# Tuning a nanobody against PrtN

The target was the pyocin activator protein PrtN from Acinetobacter.

Target sequence: MRNTSDIQLMLLEKYKHSPVILLETVLKDFFPHLNLSSAKKKAACQMLPFPVFKAEKSQKSPYLVNIFDLAKYLAKQSNLGTKDWENMNR

Starting nanobody, numbered sequentially along the chain: QVQLQESGGGLVQAGGSLRLSCAASGSTSSINIMGWYRQAPGKEREFVATIGDSGIINYADSVKGRFTISRDNAKNTVYLQMNSLKPEDTAVYYCAVVTVIPGIIGGFEDYWGQGTQVTVSS

Here is the predicted structure of the unmutated complex.
Amino acid sequence: MRNTSDIQLMLLEKYKHSPVILLETVLKDFFPHLNLSSAKKKAACQMLPFPVFKAEKSQKSPYLVNIFDLAKYLAKQSNLGTKDWENMNR
Amino acid sequence: QVQLQESGGGLVQAGGSLRLSCAASGSTSSINIMGWYRQAPGKEREFVATIGDSGIINYADSVKGRFTISRDNAKNTVYLQMNSLKPEDTAVYYCAVVTVIPGIIGGFEDYWGQGTQVTVSS
């Protein structure tokens, strides 16, 4: 199951149909080797491989991730992994 | 491995314009994000503008409406058009990219250019 729409549906089910989730939650579930402090620095510089945003202009406002954007990234990485496997097994 | 080469910096009067270019070479098919960053003397590096492979663009508030980022995918080159320049824009401007490692969700790395000096005189 490798398209963005299928992944988006799975993520919506996982996150109780919230279309936006905390970056902290994304890190816990999908990036266990990237600590929150490092991720916040990357988010402030727009150097994460998926878009992040804040609900308001406060320094204390947490970073948020749109489920669709996360699904696009996960689909892309899954498809690249499959392509690598196919190239090595030709 | 990605190599980055910036160009287009220089000295300009306040109110003037400059266009920065950054050409990427090497393993460019893995590039996810290209962007511009700047560091003034005695200050921390700050984000200026980014453009993603999906076309999503972000600007720092301090440059919105004055700077425009664009990308030529065929040349793997990112540009920063800087208009209405102010003395506060004086900095070394760095090109940077984020690459992804195929099939590894947490696999991404950043690569940086050597920087190009932009000096805005009053």

All structures and changes in binding described here came from prediction, not measurement.

## Trial 1: P102L and F108Q

With the CDR3 mutations P102L and F108Q, computed binding went down, and the starting design remained the parent. P102 had rested on target L80, and F108 had nestled among target F31, L34, K42, L48 and P49. The mutant could not be placed reliably. A polar glutamine would seem a poor substitute in that largely hydrophobic patch, although losing the rigid proline may also have mattered.

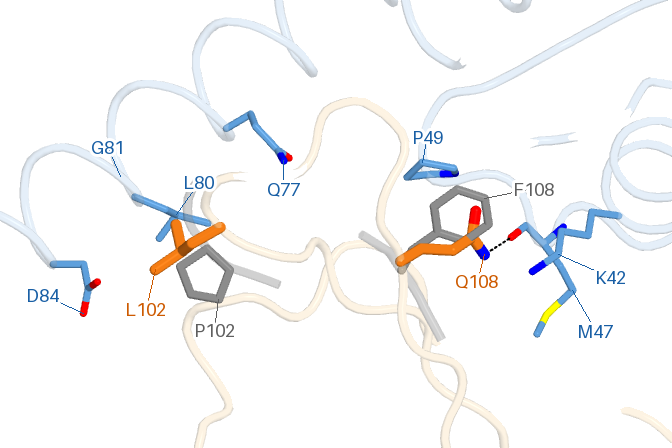
F108Q and P102L near target K42, M47, P49 and L80, with old side chains gray, new ones orange and target residues blue. Here and below, any dashes link polar atoms that lie close in one sampled model; the discussion ignores those that don't recur across predictions.

## Trial 2: N32V and D53Q

Combining N32V in CDR1 with D53Q in CDR2 left computed binding about level, so neither was kept. Valine lay against target P49, as asparagine had. Glutamine replaced the salt bridge to target K76 with a hydrogen bond, perhaps preserving enough of that polar pairing.

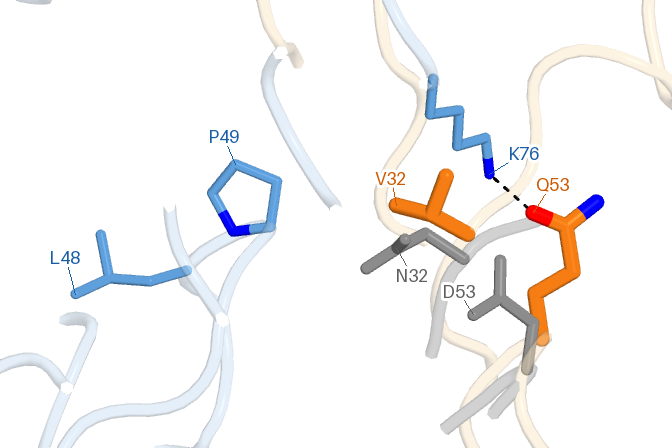
N32V and D53Q with target L48, P49 and K76.

## Trial 3: N58D and G103A

N58D in CDR2 and G103A in CDR3 together made no clear difference by the score, and the parent stood. Position 58 went from leaning on target Q46 to hydrogen bonding with it, while position 103 lost its backbone hydrogen bond to target Q77. CDR1 gained bonds to target K76 and P49, and binder I105 lost its contacts with target F30 and L74. Gains and losses may have canceled.

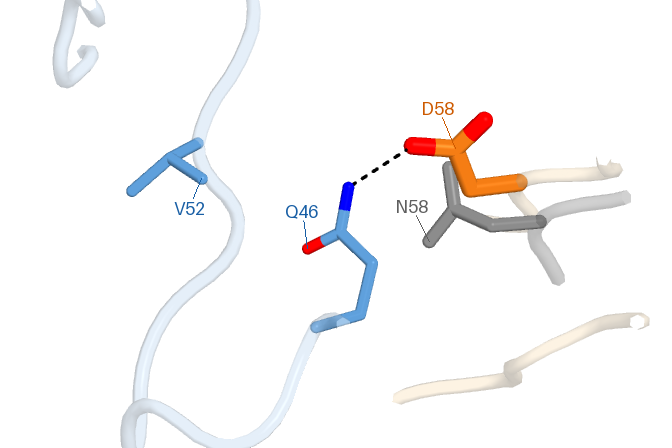
N58D beside target Q46 and V52.

## Trial 4: I56F and G107S

The design carrying I56F in CDR2 and G107S in CDR3 was about as likely to bind as the parent, by the model, and was set aside. The larger phenylalanine settled onto target P51, which isoleucine had only grazed, while position 107 remained marginal. CDR1 and D53 gained contacts, but binder G103 lost its bond to target Q77, possibly offsetting them.

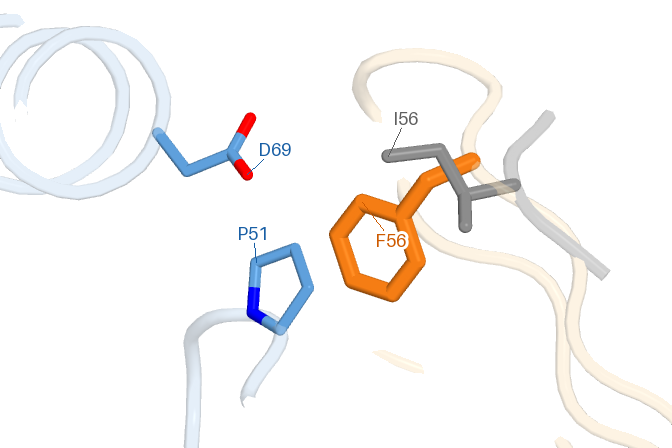
I56F near target P51 and D69.

## Trial 5: I33R and V100I

Computed binding went up with I33R in CDR1 and V100I in CDR3, and this design became the parent. I33 had only skimmed the target's Q46–P49 loop. Arginine, a long hydrogen-bond donor, reached the backbone of Q46 and L48 and the side chain of Q46, while lying against P49.

V100 had touched target Q77, whereas the slightly larger isoleucine spread across Y73, K76, Q77 and L80 on that helix. Either mutation could have supplied the gain, which came despite lost contacts at binder G103 and I105.

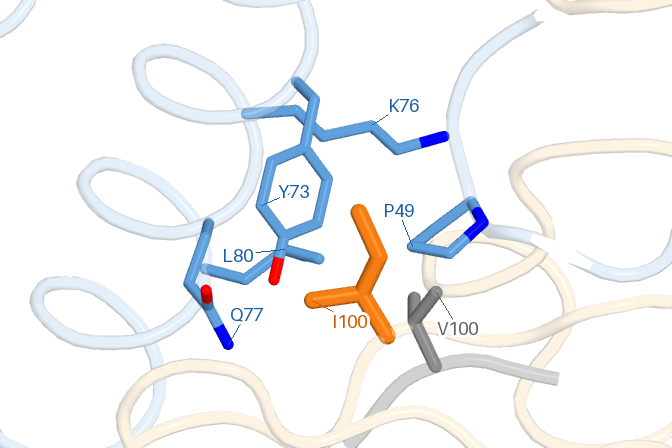
V100I among target P49, Y73, K76, Q77 and L80.

## Trial 6: I31L, R33S and V97T

A variant with I31L and R33S in CDR1 and V97T in CDR3 was expected to be a weaker binder and was dropped. Position 31 kept its backbone bond to target K76, and position 97 stayed at the fringe of target M47. The short serine, however, lost arginine's hydrogen bonds to target Q46 and L48 and its contact with P49. That made R33S the likeliest cause, though it was not tested alone.

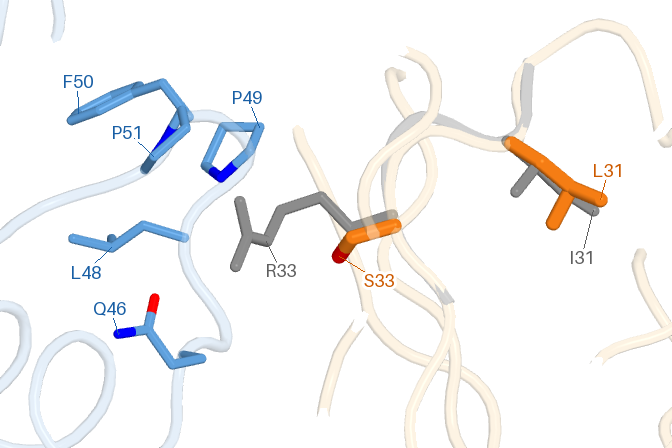
R33S and I31L beside target Q46, L48, P49, F50 and P51.

## Trial 7: N32Y and D110E

N32Y in CDR1, paired with D110E in CDR3, sent computed binding sharply down, and both were discarded. In the parent, N32 sat against target P49 and D110 against target M47. The mutant had no dependable placement from which to read new contacts. Tyrosine added much more bulk than glutamate did, so crowding near P49 was a plausible explanation.

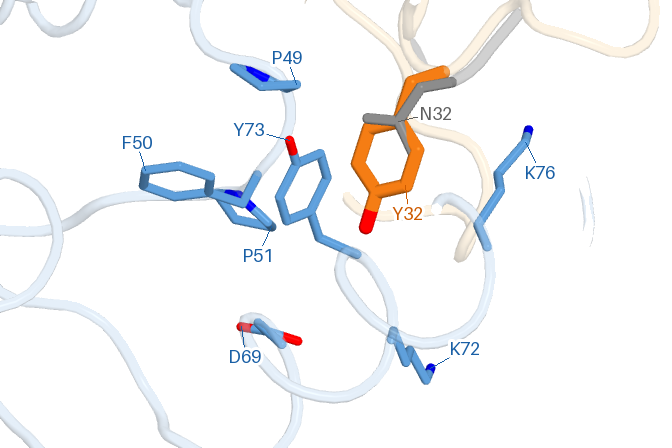
N32Y near target P49, F50, P51, Y73 and K76.

## Trial 8: S29D, I56V and I105P

With S29D in CDR1, I56V in CDR2 and I105P in CDR3, the design was superior by the score and took over as parent. S29 had hardly reached target K76 and L80. Aspartate formed a salt bridge with target K83 and a backbone hydrogen bond to K76, suiting this lysine-bearing helix.

V56 preserved the contact with target P51, and position 105 touched the target only faintly before and after. The new charge pair was the most visible gain, but proline might also have helped by stiffening CDR3.

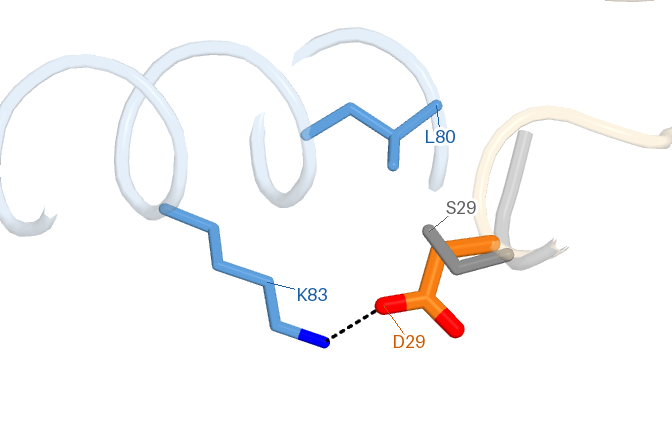
S29D with target L80 and K83.

## Trial 9: D53S and I104R

The mutant with D53S in CDR2 and I104R in CDR3 was far less likely to bind, by the model, and was not carried forward. Serine gave up the salt bridge and close contact with target K76, while position 104 kept its backbone bond to target Q77.

Since glutamine had been tolerated at 53 in trial 2, serine's short reach may have mattered more than its lack of charge. Placing arginine near a lysine-rich helix could also have been costly.

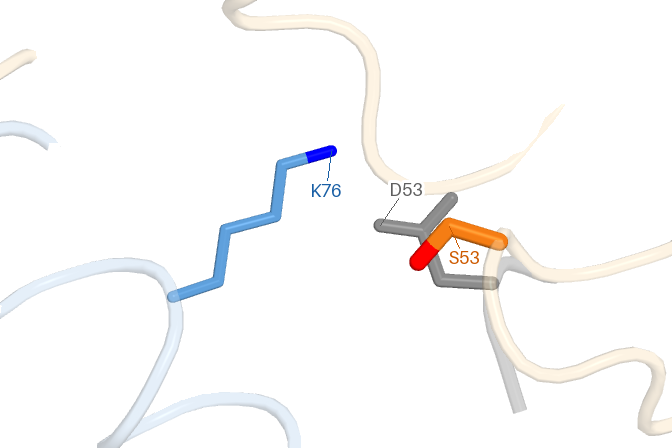
D53S beside target K76.

## Trial 10: I31N and G107R

I31N in CDR1 and G107R in CDR3 gave a design that was inferior by the score, leaving the parent in place. The backbone bond from position 31 to target K76 survived, and arginine only brushed target Y73 and Q77. Binder D29 lost its salt bridge to target K83, an indirect loss that may have outweighed new hydrogen bonds from binder N32 and G106.

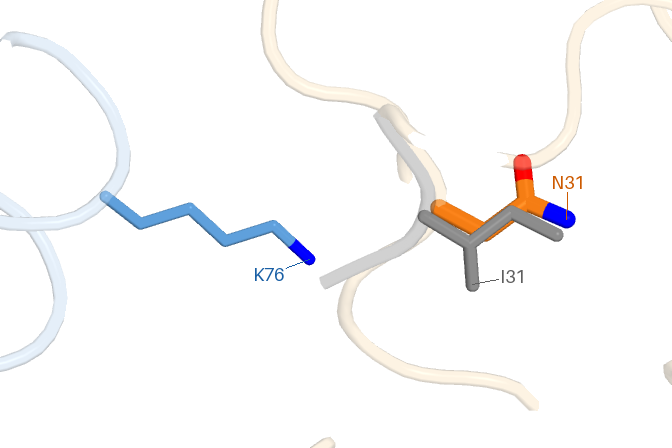
I31N next to target K76.

## Trial 11: N32V and T50S

Bringing together N32V in CDR1 and T50S in CDR2 yielded what was expected to be a stronger binder, and it became the parent. Valine kept the contact with target P49 and added one with K76, whose long carbon chain can accommodate a hydrophobic neighbor. Serine largely withdrew from target Q46.

N32V had brought no gain in trial 2, where it accompanied D53Q and made no K76 contact. Its value may therefore have depended on its surroundings, or T50S may have contributed.

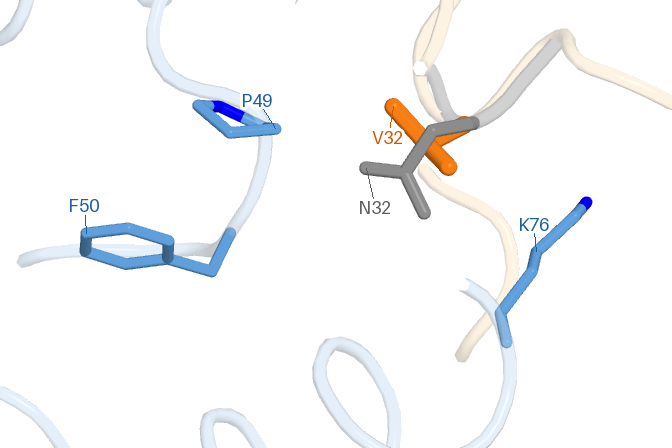
N32V with target P49, F50 and K76.

## Trial 12: D110E

On its own, the CDR3 mutation D110E left computed binding essentially unchanged and was not retained. The longer glutamate kept the contact with target M47 and added a salt bridge to target K42, to no evident benefit. Its tolerance here pointed to N32Y as the trouble in trial 7, although the parents differed.

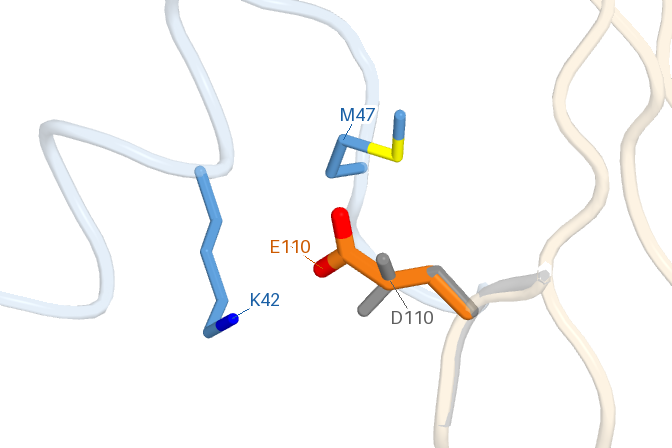
D110E beside target K42 and M47.

## Trial 13: G52L

The single CDR2 mutation G52L raised computed binding and was adopted into the parent. Glycine had made no consistent contact, whereas leucine laid a hydrophobic side chain against the ring of target P51. Binder V56 gave up its own P51 contact, and binder R33 drew closer to target Q46. Position 52 appeared to be the better place from which to cover this proline.

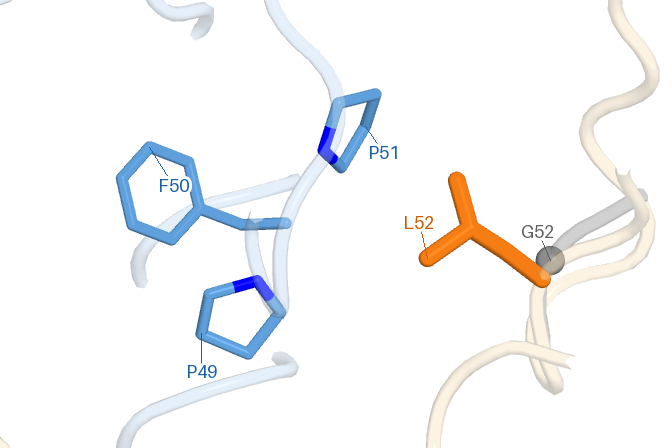
G52L near target P49, F50 and P51.

## Trial 14: S50M, D53Y and D110F

Introducing S50M and D53Y in CDR2 with D110F in CDR3 made the design far inferior by the score, so the parent was kept. The parent's S50 lightly touched target Q46, D53 paired with target K76, and D110 rested on target M47. No trustworthy arrangement emerged for the mutant. Every replacement was bulkier and both acids were removed, so crowding, lost charge or both could have been responsible.

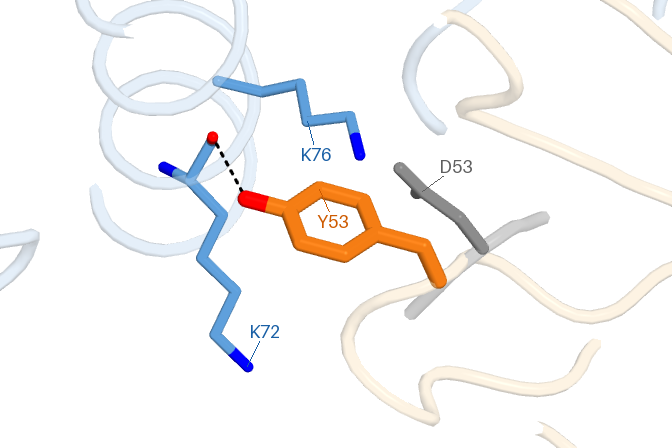
D53Y near target K72 and K76.

## Trial 15: V98Y

With V98Y alone, in CDR3, the nanobody was expected to be a much weaker binder, and the mutation was rejected. Valine had fitted against target M47 and P49, but with tyrosine the model found no convincing way to seat the nanobody. The large ring probably could not fit a space that suited a compact side chain.

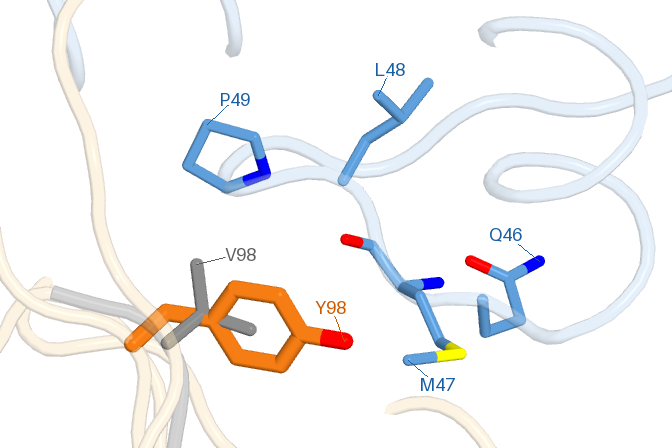
V98Y beside target Q46, M47, L48 and P49.

## Trial 16: P102V and F108G

Computed binding fell steeply with the CDR3 mutations P102V and F108G, and the parent stayed. Valine held on to target L80 but lost proline's contact with D84. Glycine abandoned the contacts with target F31, L34 and P49 and scarcely reached K42. Binder K64 also came near the like-charged target K57. Losing the aromatic ring seemed the main cost, but here, as in trial 1, positions 102 and 108 changed together.

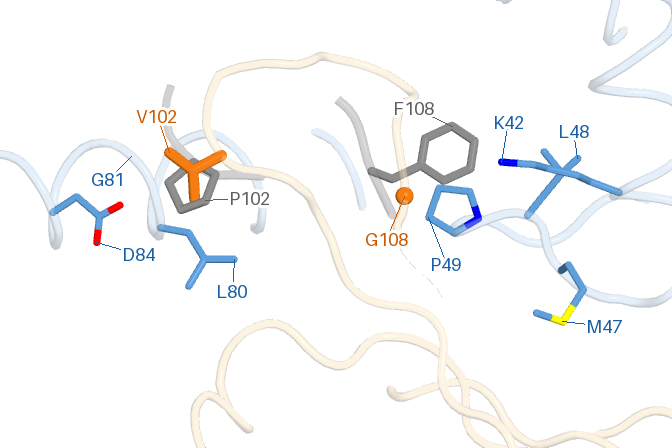
F108G and P102V with target K42, P49, L80 and D84.

## What PrtN wants from a binder

The best design came from trial 13 and carried S29D, N32V, I33R, T50S, G52L, I56V, V100I and I105P. It was far superior to the start by the score, and its interface was predicted with confidence.

Final sequence: QVQLQESGGGLVQAGGSLRLSCAASGSTDSIVRMGWYRQAPGKEREFVASILDSGVINYADSVKGRFTISRDNAKNTVYLQMNSLKPEDTAVYYCAVVTIIPGIPGGFEDYWGQGTQVTVSS

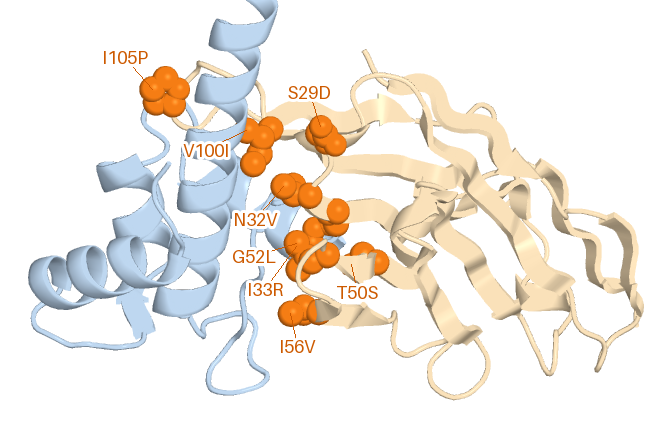
The whole final complex, with the target pale blue, the binder pale orange and side chains that differ from the start as orange spheres.

The predictions favored a close fit around the target's C45–P51 stretch. Binder R33 supplied hydrogen bonds to its backbone, compact V32 and V98 met P49, and L52 covered P51. Framework Y37, F47 and W112, never mutated, provided aromatic contacts around target C45–M47, while the ring of binder F108 occupied the patch formed by target F31, L34, K42 and P49.

Along the target's K72–D84 helix, the predictions favored hydrophobic I100 and P102, with acidic D29 and D53 facing target K83 and K76. Binder positions 31 and 104 hydrogen bonded through their backbones, yet every design that altered their side chains lost predicted binding, always alongside other mutations.

The clearest thing to avoid was tyrosine at binder position 98, and probably at 32. The predictions also disfavored designs that cut 33 or 53 down to serine, or replaced P102 and F108 together. Extra contacts alone did not ensure a predicted gain, as the salt bridge from binder E110 showed.